# Shaping a minibinder against a retrotransposon Pol polyprotein

Our target is the retrovirus-related Pol polyprotein from transposon TNT 1-94, from rosids.

Target sequence: MKYTKKDTIRQRSIIGNYYHWEMTEEKDIKIQINEYHKLLEDLKSKNLFLPNVFILELLIEKLLENWTNYKKHLKHRHKKISLTDLITHIIIEDANRKECAVAKAKSLATKANVV

Starting binder: SVKAVVKVFKKFIKKAKKLPKSDDEGFEDAFIDFALELADVLQEEELSEEDEDRLDFLIRQLLRFARGYPGYYYDDDDALDEIEEALDELEEDQ

Co-folded model of the target and the binder:
Amino acid sequence: MKYTKKDTIRQRSIIGNYYHWEMTEEKDIKIQINEYHKLLEDLKSKNLFLPNVFILELLIEKLLENWTNYKKHLKHRHKKISLTDLITHIIIEDANRKECAVAKAKSLATKANVV
Amino acid sequence: SVKAVVKVFKKFIKKAKKLPKSDDEGFEDAFIDFALELADVLQEEELSEEDEDRLDFLIRQLLRFARGYPGYYYDDDDALDEIEEALDELEEDQ
């Protein structure tokens, strides 16, 4: 399929949006994954097809800085995974992190009350 | 066929090495060019499974480099050199 100048300008804009997308700590992880999905649908709507590995690795690299050990685990994987599987793993990891944070906060509050 | 893909990667690396470390707009333009050219070349090229696996590795390494931009201004030149070496090996194995 050959692209016109108009199509190329729109593709550049959509790729720019895709590249600039960033996760933040303040948003729920599921909302942010939905934002990423919407960017992928925009790429597809303009007939821009990036390799699966491109899509997977960019999502991994955009994970928050405090996810560094989890990112290392994902980067050392030997098996190919689907985007759906990657998203499932991210949601589970987020739930685990939230559970640990709640448990840690309870422990600190208990220590403060005892004093 | 592999040569066309290697050319796209090397064009991006050459641009990235020339850019000032704080030039976000220039890096974005180079990345957009790379993404468009890569998608275009892969649409027309038929690669073996082995070559696709090596390409997947190179894409991962390049995207890990791109994650540090902007604000990168220390020794990520080694990362680009490693990618270029792997590109040269891929091309030679043809």

Every structure and every change in binding here is a computed prediction, unconfirmed by measurement.

## Along the binder's second and third helices

We begin with lysine in place of the binder's Arg67, and the complex is predicted to be about equally stable. Arginine forms a salt bridge with the target's Glu22 and hydrogen-bonds to its Glu61 backbone, whereas lysine finds no lasting partner. Those contacts seem dispensable, and the starting design remains the running best.

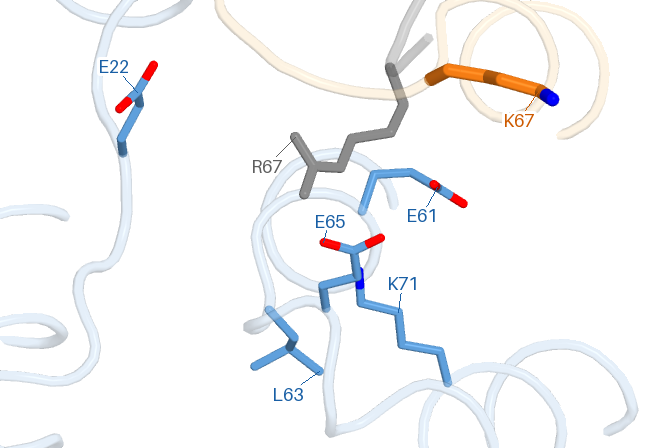
Lysine (orange) in place of the binder's Arg67 (gray), with target residues in blue, including Glu22 and Glu61. Each close-up shows one of several predicted models, with close polar atoms joined by dashes; only those that persist from model to model count as bonds in the text.

Methionines in place of Leu36 and Asp56, put into the running best, shift predicted binding unfavorably. Met36 keeps the target's Gln11 and Arg12 but loses Leu48, while Met56 adds contact with its Glu57. The binder's Arg64 also loses its salt bridge to that glutamate. We cannot separate the two mutations' effects.

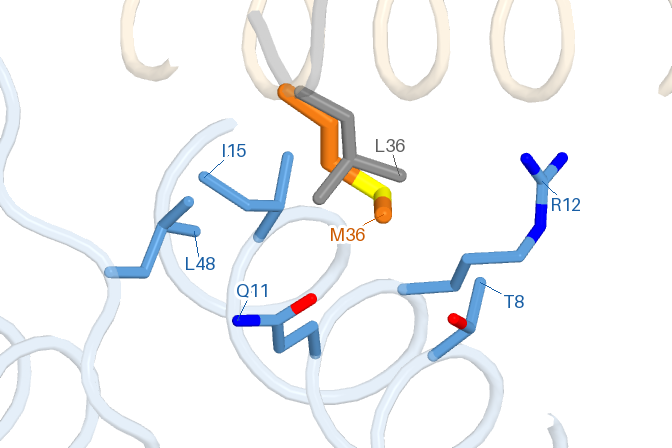
Methionine in place of Leu36, beside the target's Gln11, Arg12 and Leu48.

For predicted binding, alanine in place of Ile32 is strongly detrimental. Isoleucine, on the second helix, lies against the target's Arg12, Ile15 and Gly16, and alanine no longer reaches the glycine. Glycine leaves a hollow on a helix surface, which a methyl group probably cannot fill.

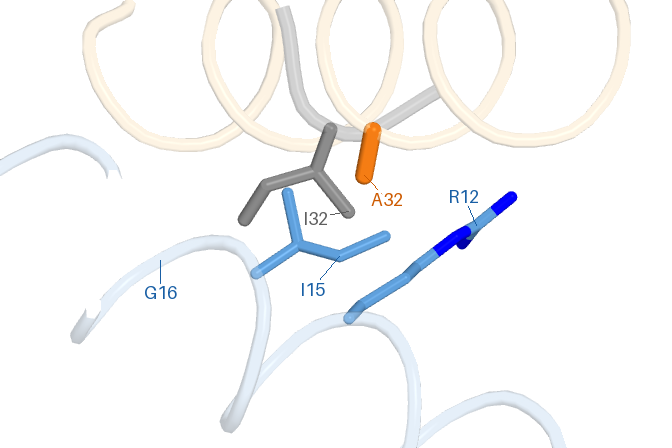
Alanine in place of Ile32, with the target's Arg12, Ile15 and Gly16.

With tyrosine in place of Asp56, on the third helix, the modelled complex is less stable. The ring keeps contact with the target's Val53, reaches Lys80 and hydrogen-bonds to Arg77. But the binder's Arg64 again loses the target's Glu57, and removing an acid near basic target residues may also cost something.

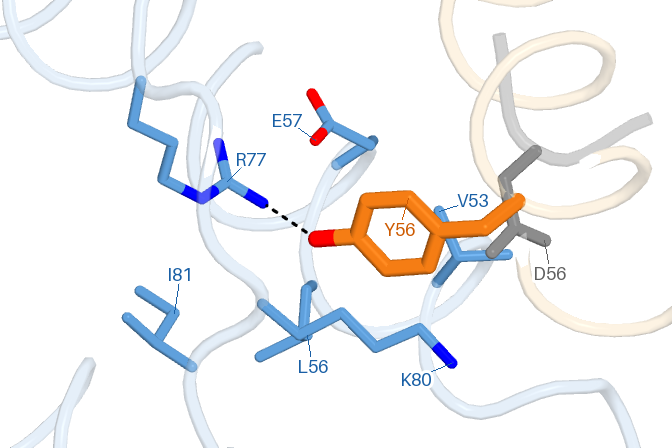
Tyrosine in place of Asp56, near the target's Val53, Arg77 and Lys80.

## Around the target's Tyr19 and Pro51

Asparagine in place of Glu28 shifts predicted binding favorably. Glutamate touches the target's Tyr19 and His20 and hydrogen-bonds to the histidine; the shorter, neutral asparagine just rests against His20. Elsewhere, the binder's Ala35 meets the target's Phe54, and its Gln43 bonds to the target's Asn47 backbone, so the helix may sit better. This variant becomes the running best.

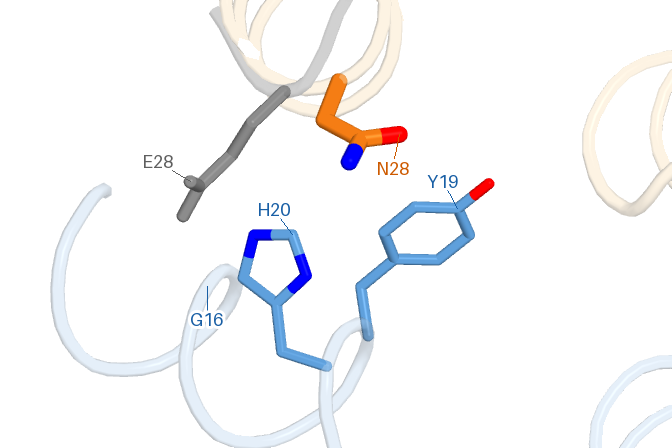
Asparagine in place of Glu28, beside the target's Tyr19 and His20.

Methionine in place of Leu38, together with alanine in place of Gly71, is predicted to be highly detrimental. Methionine touches the target's Pro51 as leucine does, and loop position 71 has no stable contact either way. The binder's Ile32 and Ala35 lose the target's Gly16 and Phe54, respectively, hinting at a shifted helix, though we cannot say which mutation is responsible.

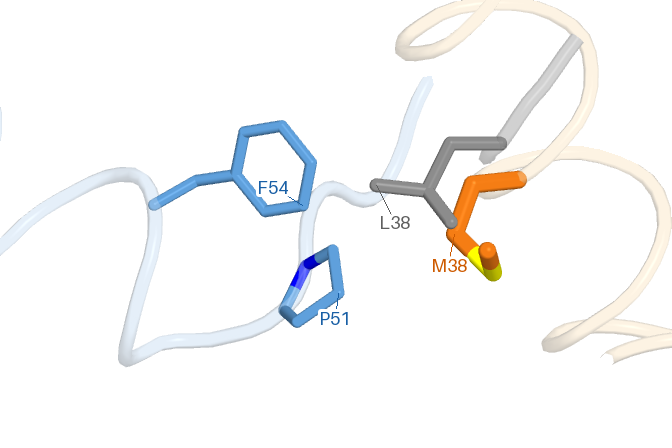
Methionine in place of Leu38, with the target's Pro51 and Phe54.

With tryptophan in place of Ile32, the predicted complex is far less stable. In the running best, isoleucine nestles among the target's Arg12, Ile15, Gly16, Tyr19 and His20. Tryptophan yields no reliable docked structure. Since alanine also fares badly, I infer a site that needs filling but has limited room.

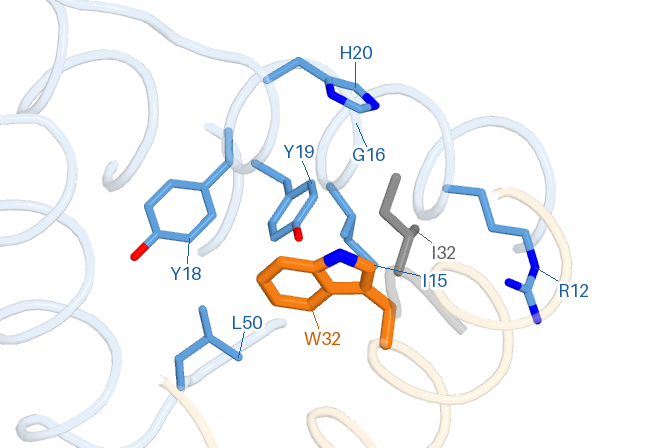
Tryptophan in place of Ile32, among target residues including Ile15, Gly16 and Tyr19.

Alanine in place of Asn28 and asparagine in place of Ala39 shift computed binding very unfavorably. Ala28 trades the target's His20 for Tyr19. Asn39 hydrogen-bonds to the target's backbone at Asn47 and Phe49, where alanine only grazes the loop. Burying an amide may cost more than those bonds repay, but either mutation could be responsible.

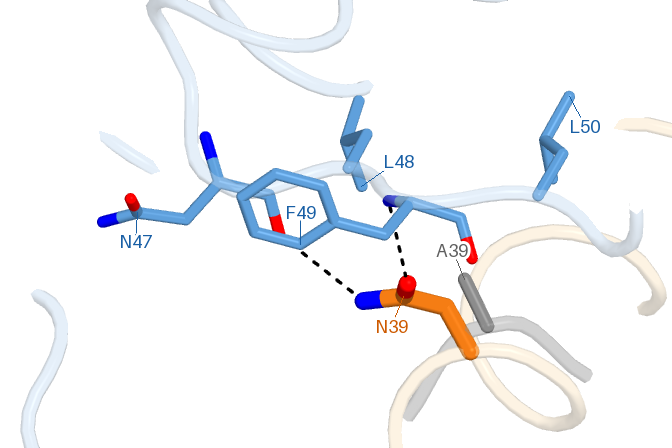
Asparagine in place of Ala39, beside the target's Asn47, Leu48 and Phe49.

For binding, asparagine in place of Phe31 is expected to be detrimental. Phenylalanine spans the target's Tyr19 and Phe54. Asparagine keeps Tyr19, adding a backbone hydrogen bond, but loses Phe54. A short polar group seems a poor match for this aromatic surface.

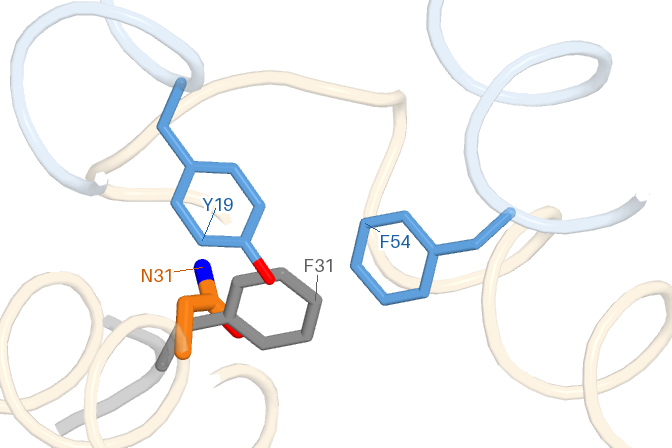
Asparagine in place of Phe31, with the target's Tyr19 and Phe54.

## The third helix and the loop beyond

Following the introduction of lysine in place of Pro70, the complex is predicted to be less stable. Neither residue holds on to the target, so contacts do not explain this. Perhaps proline's rigidity helps shape the binder's loop.

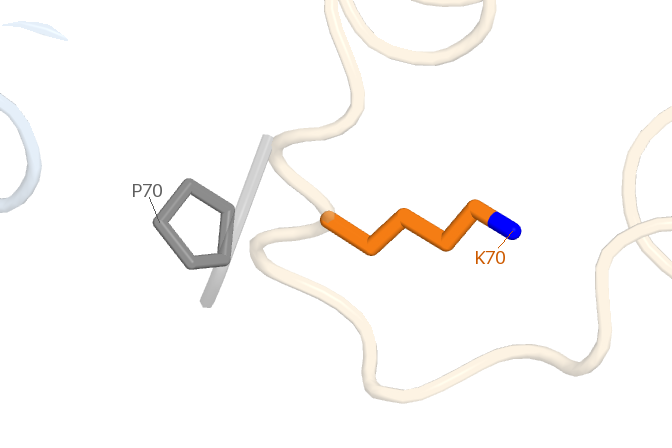
Lysine in place of Pro70, with the old binder overlaid on the new pose and no target residue close enough to draw.

Lysine in place of Arg64 moves predicted binding in an unfavorable direction. Arginine forms a salt bridge with the target's Glu57 and lies against its Lys75; lysine merely brushes its Glu61. The charge is unchanged, so arginine's reach and broad guanidinium group probably matter.

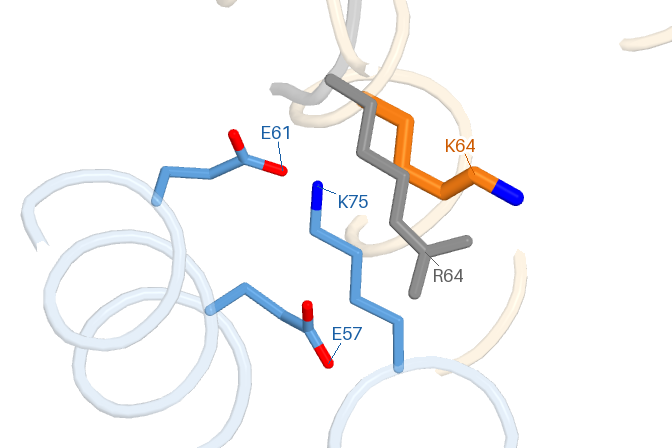
Lysine in place of Arg64, near the target's Glu57, Glu61 and Lys75.

Glutamine in place of Gly71 is about neutral for predicted binding. Neither residue makes a lasting target contact. This tolerance points toward Met38 as the trouble in the earlier pair, though alanine at 71 is never tested alone.

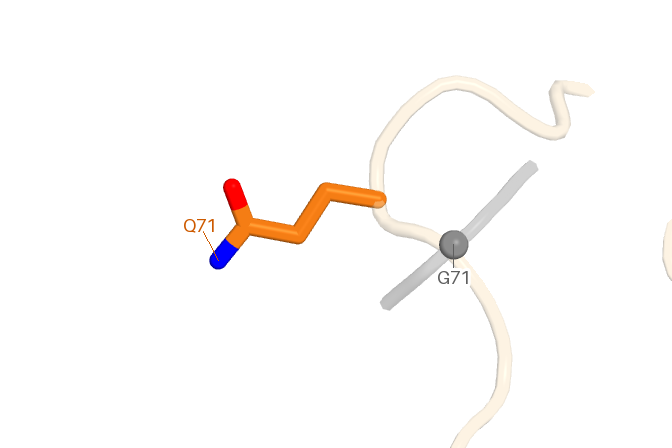
Glutamine in place of Gly71, with the old binder overlaid on the new pose and no target residue near enough to show.

## The length of the second helix

With methionine in place of Phe31 and arginine in place of Asp40, the modelled complex is more stable. Methionine, flexible and nonpolar, keeps both the target's Tyr19 and Phe54. Aspartate at 40 hardly reaches the target's Tyr3, whereas arginine lies against it and hydrogen-bonds to Thr8 and Gln11. That wider footprint is a plausible explanation, but neither mutation is isolated. Both enter the running best.

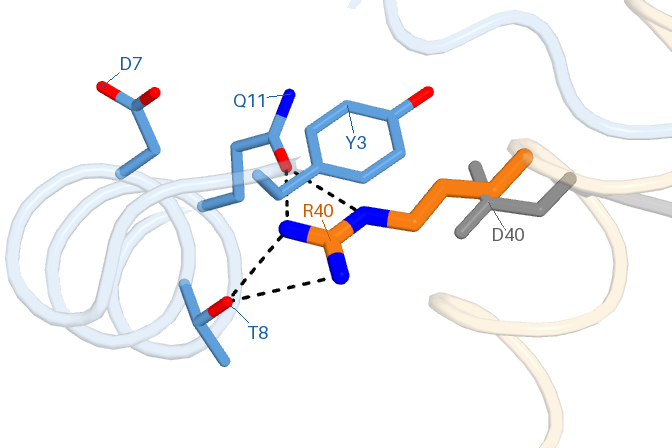
Arginine in place of Asp40, with the target's Tyr3, Thr8 and Gln11.

Isoleucine in place of Ala35 and phenylalanine in place of Leu63 leave predicted binding about where it was. Ile35 adds the target's Tyr19 and Leu50, and Phe63 adds its Leu58. Meanwhile, the binder's Phe34 loses the target's Phe54, and its Arg64 loses the Glu57 salt bridge. Gains and losses may cancel, and we keep neither mutation.

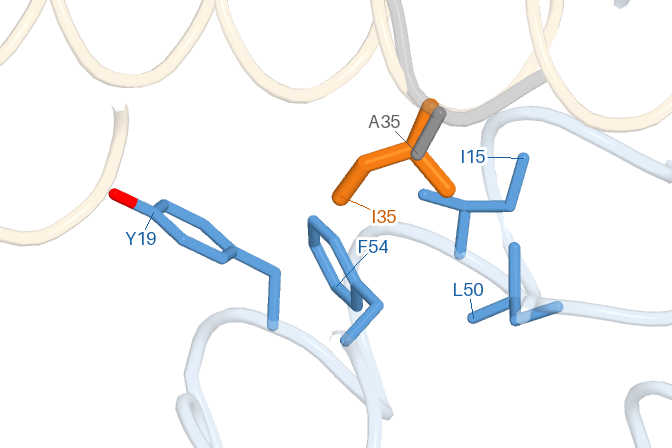
Isoleucine in place of Ala35, among the target's Ile15, Tyr19, Leu50 and Phe54.

For computed binding, asparagine in place of Gln43 with arginine in place of Ala66 is roughly neutral. The shorter amide loses the hydrogen bond to the target's Asn47 backbone, and Arg66 finds no steady partner. A new salt bridge from the binder's Arg60 to the target's Glu57 may compensate. The running best stands.

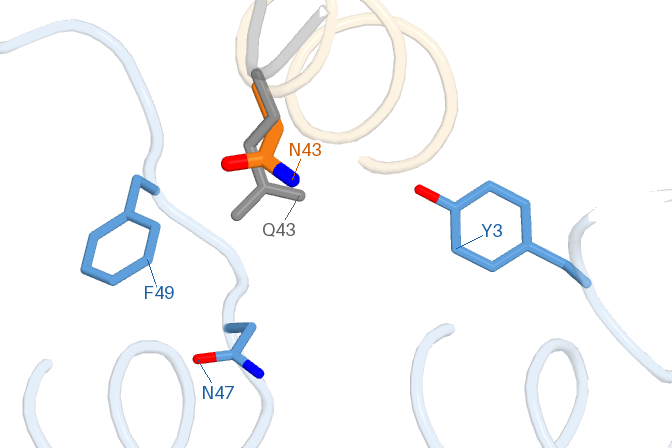
Asparagine in place of Gln43, near the target's Asn47 and Phe49.

With proline in place of Leu38, the complex is predicted to be far less stable. Leucine rests on the target's Pro51, while the variant cannot be placed with confidence. Proline lacks a backbone amide hydrogen and probably disrupts the binder's second helix.

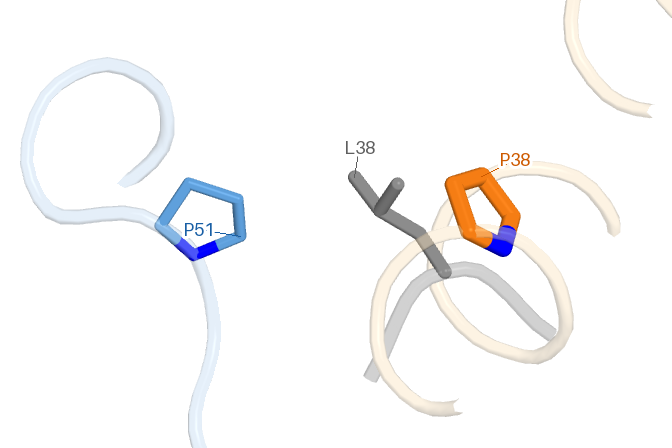
Proline in place of Leu38, beside the target's Pro51.

## The interface as a whole

The overall best carries asparagine in place of Glu28, methionine in place of Phe31 and arginine in place of Asp40. Its predicted binding is far better than the starting design's.

Final binder: SVKAVVKVFKKFIKKAKKLPKSDDEGFNDAMIDFALELARVLQEEELSEEDEDRLDFLIRQLLRFARGYPGYYYDDDDALDEIEEALDELEEDQ

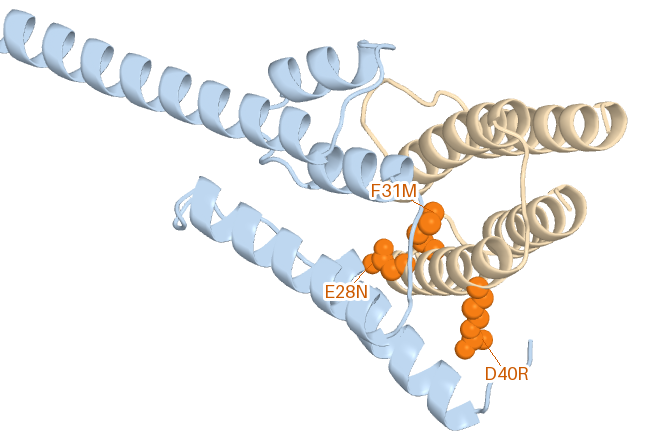
The final complex, with the target pale blue, the binder pale orange and the side chains that differ from the start as orange spheres.

So what does this target want? The predictions favor a nonpolar core on the binder's second helix: a medium-sized isoleucine at 32 over the target's Ile15 and Gly16, a hydrophobic residue at 31 spanning its Tyr19 and Phe54, and leucine at 38 against its Pro51. The binder's Leu36, Ile59 and Leu63 extend that surface.

Around the core, they favor asparagine over glutamate at 28, and arginine over lysine at 64, facing the target's Glu57. Arginine at 40, reaching the target's Tyr3, Thr8 and Gln11, is favored in combination with Met31.

They argue against very small or very bulky residues at 32, a short polar one at 31, proline at 38, tyrosine at 56 and lysine for the loop's Pro70. Nor do they reward added contacts as such: several variants reach more of the target with no predicted gain in binding.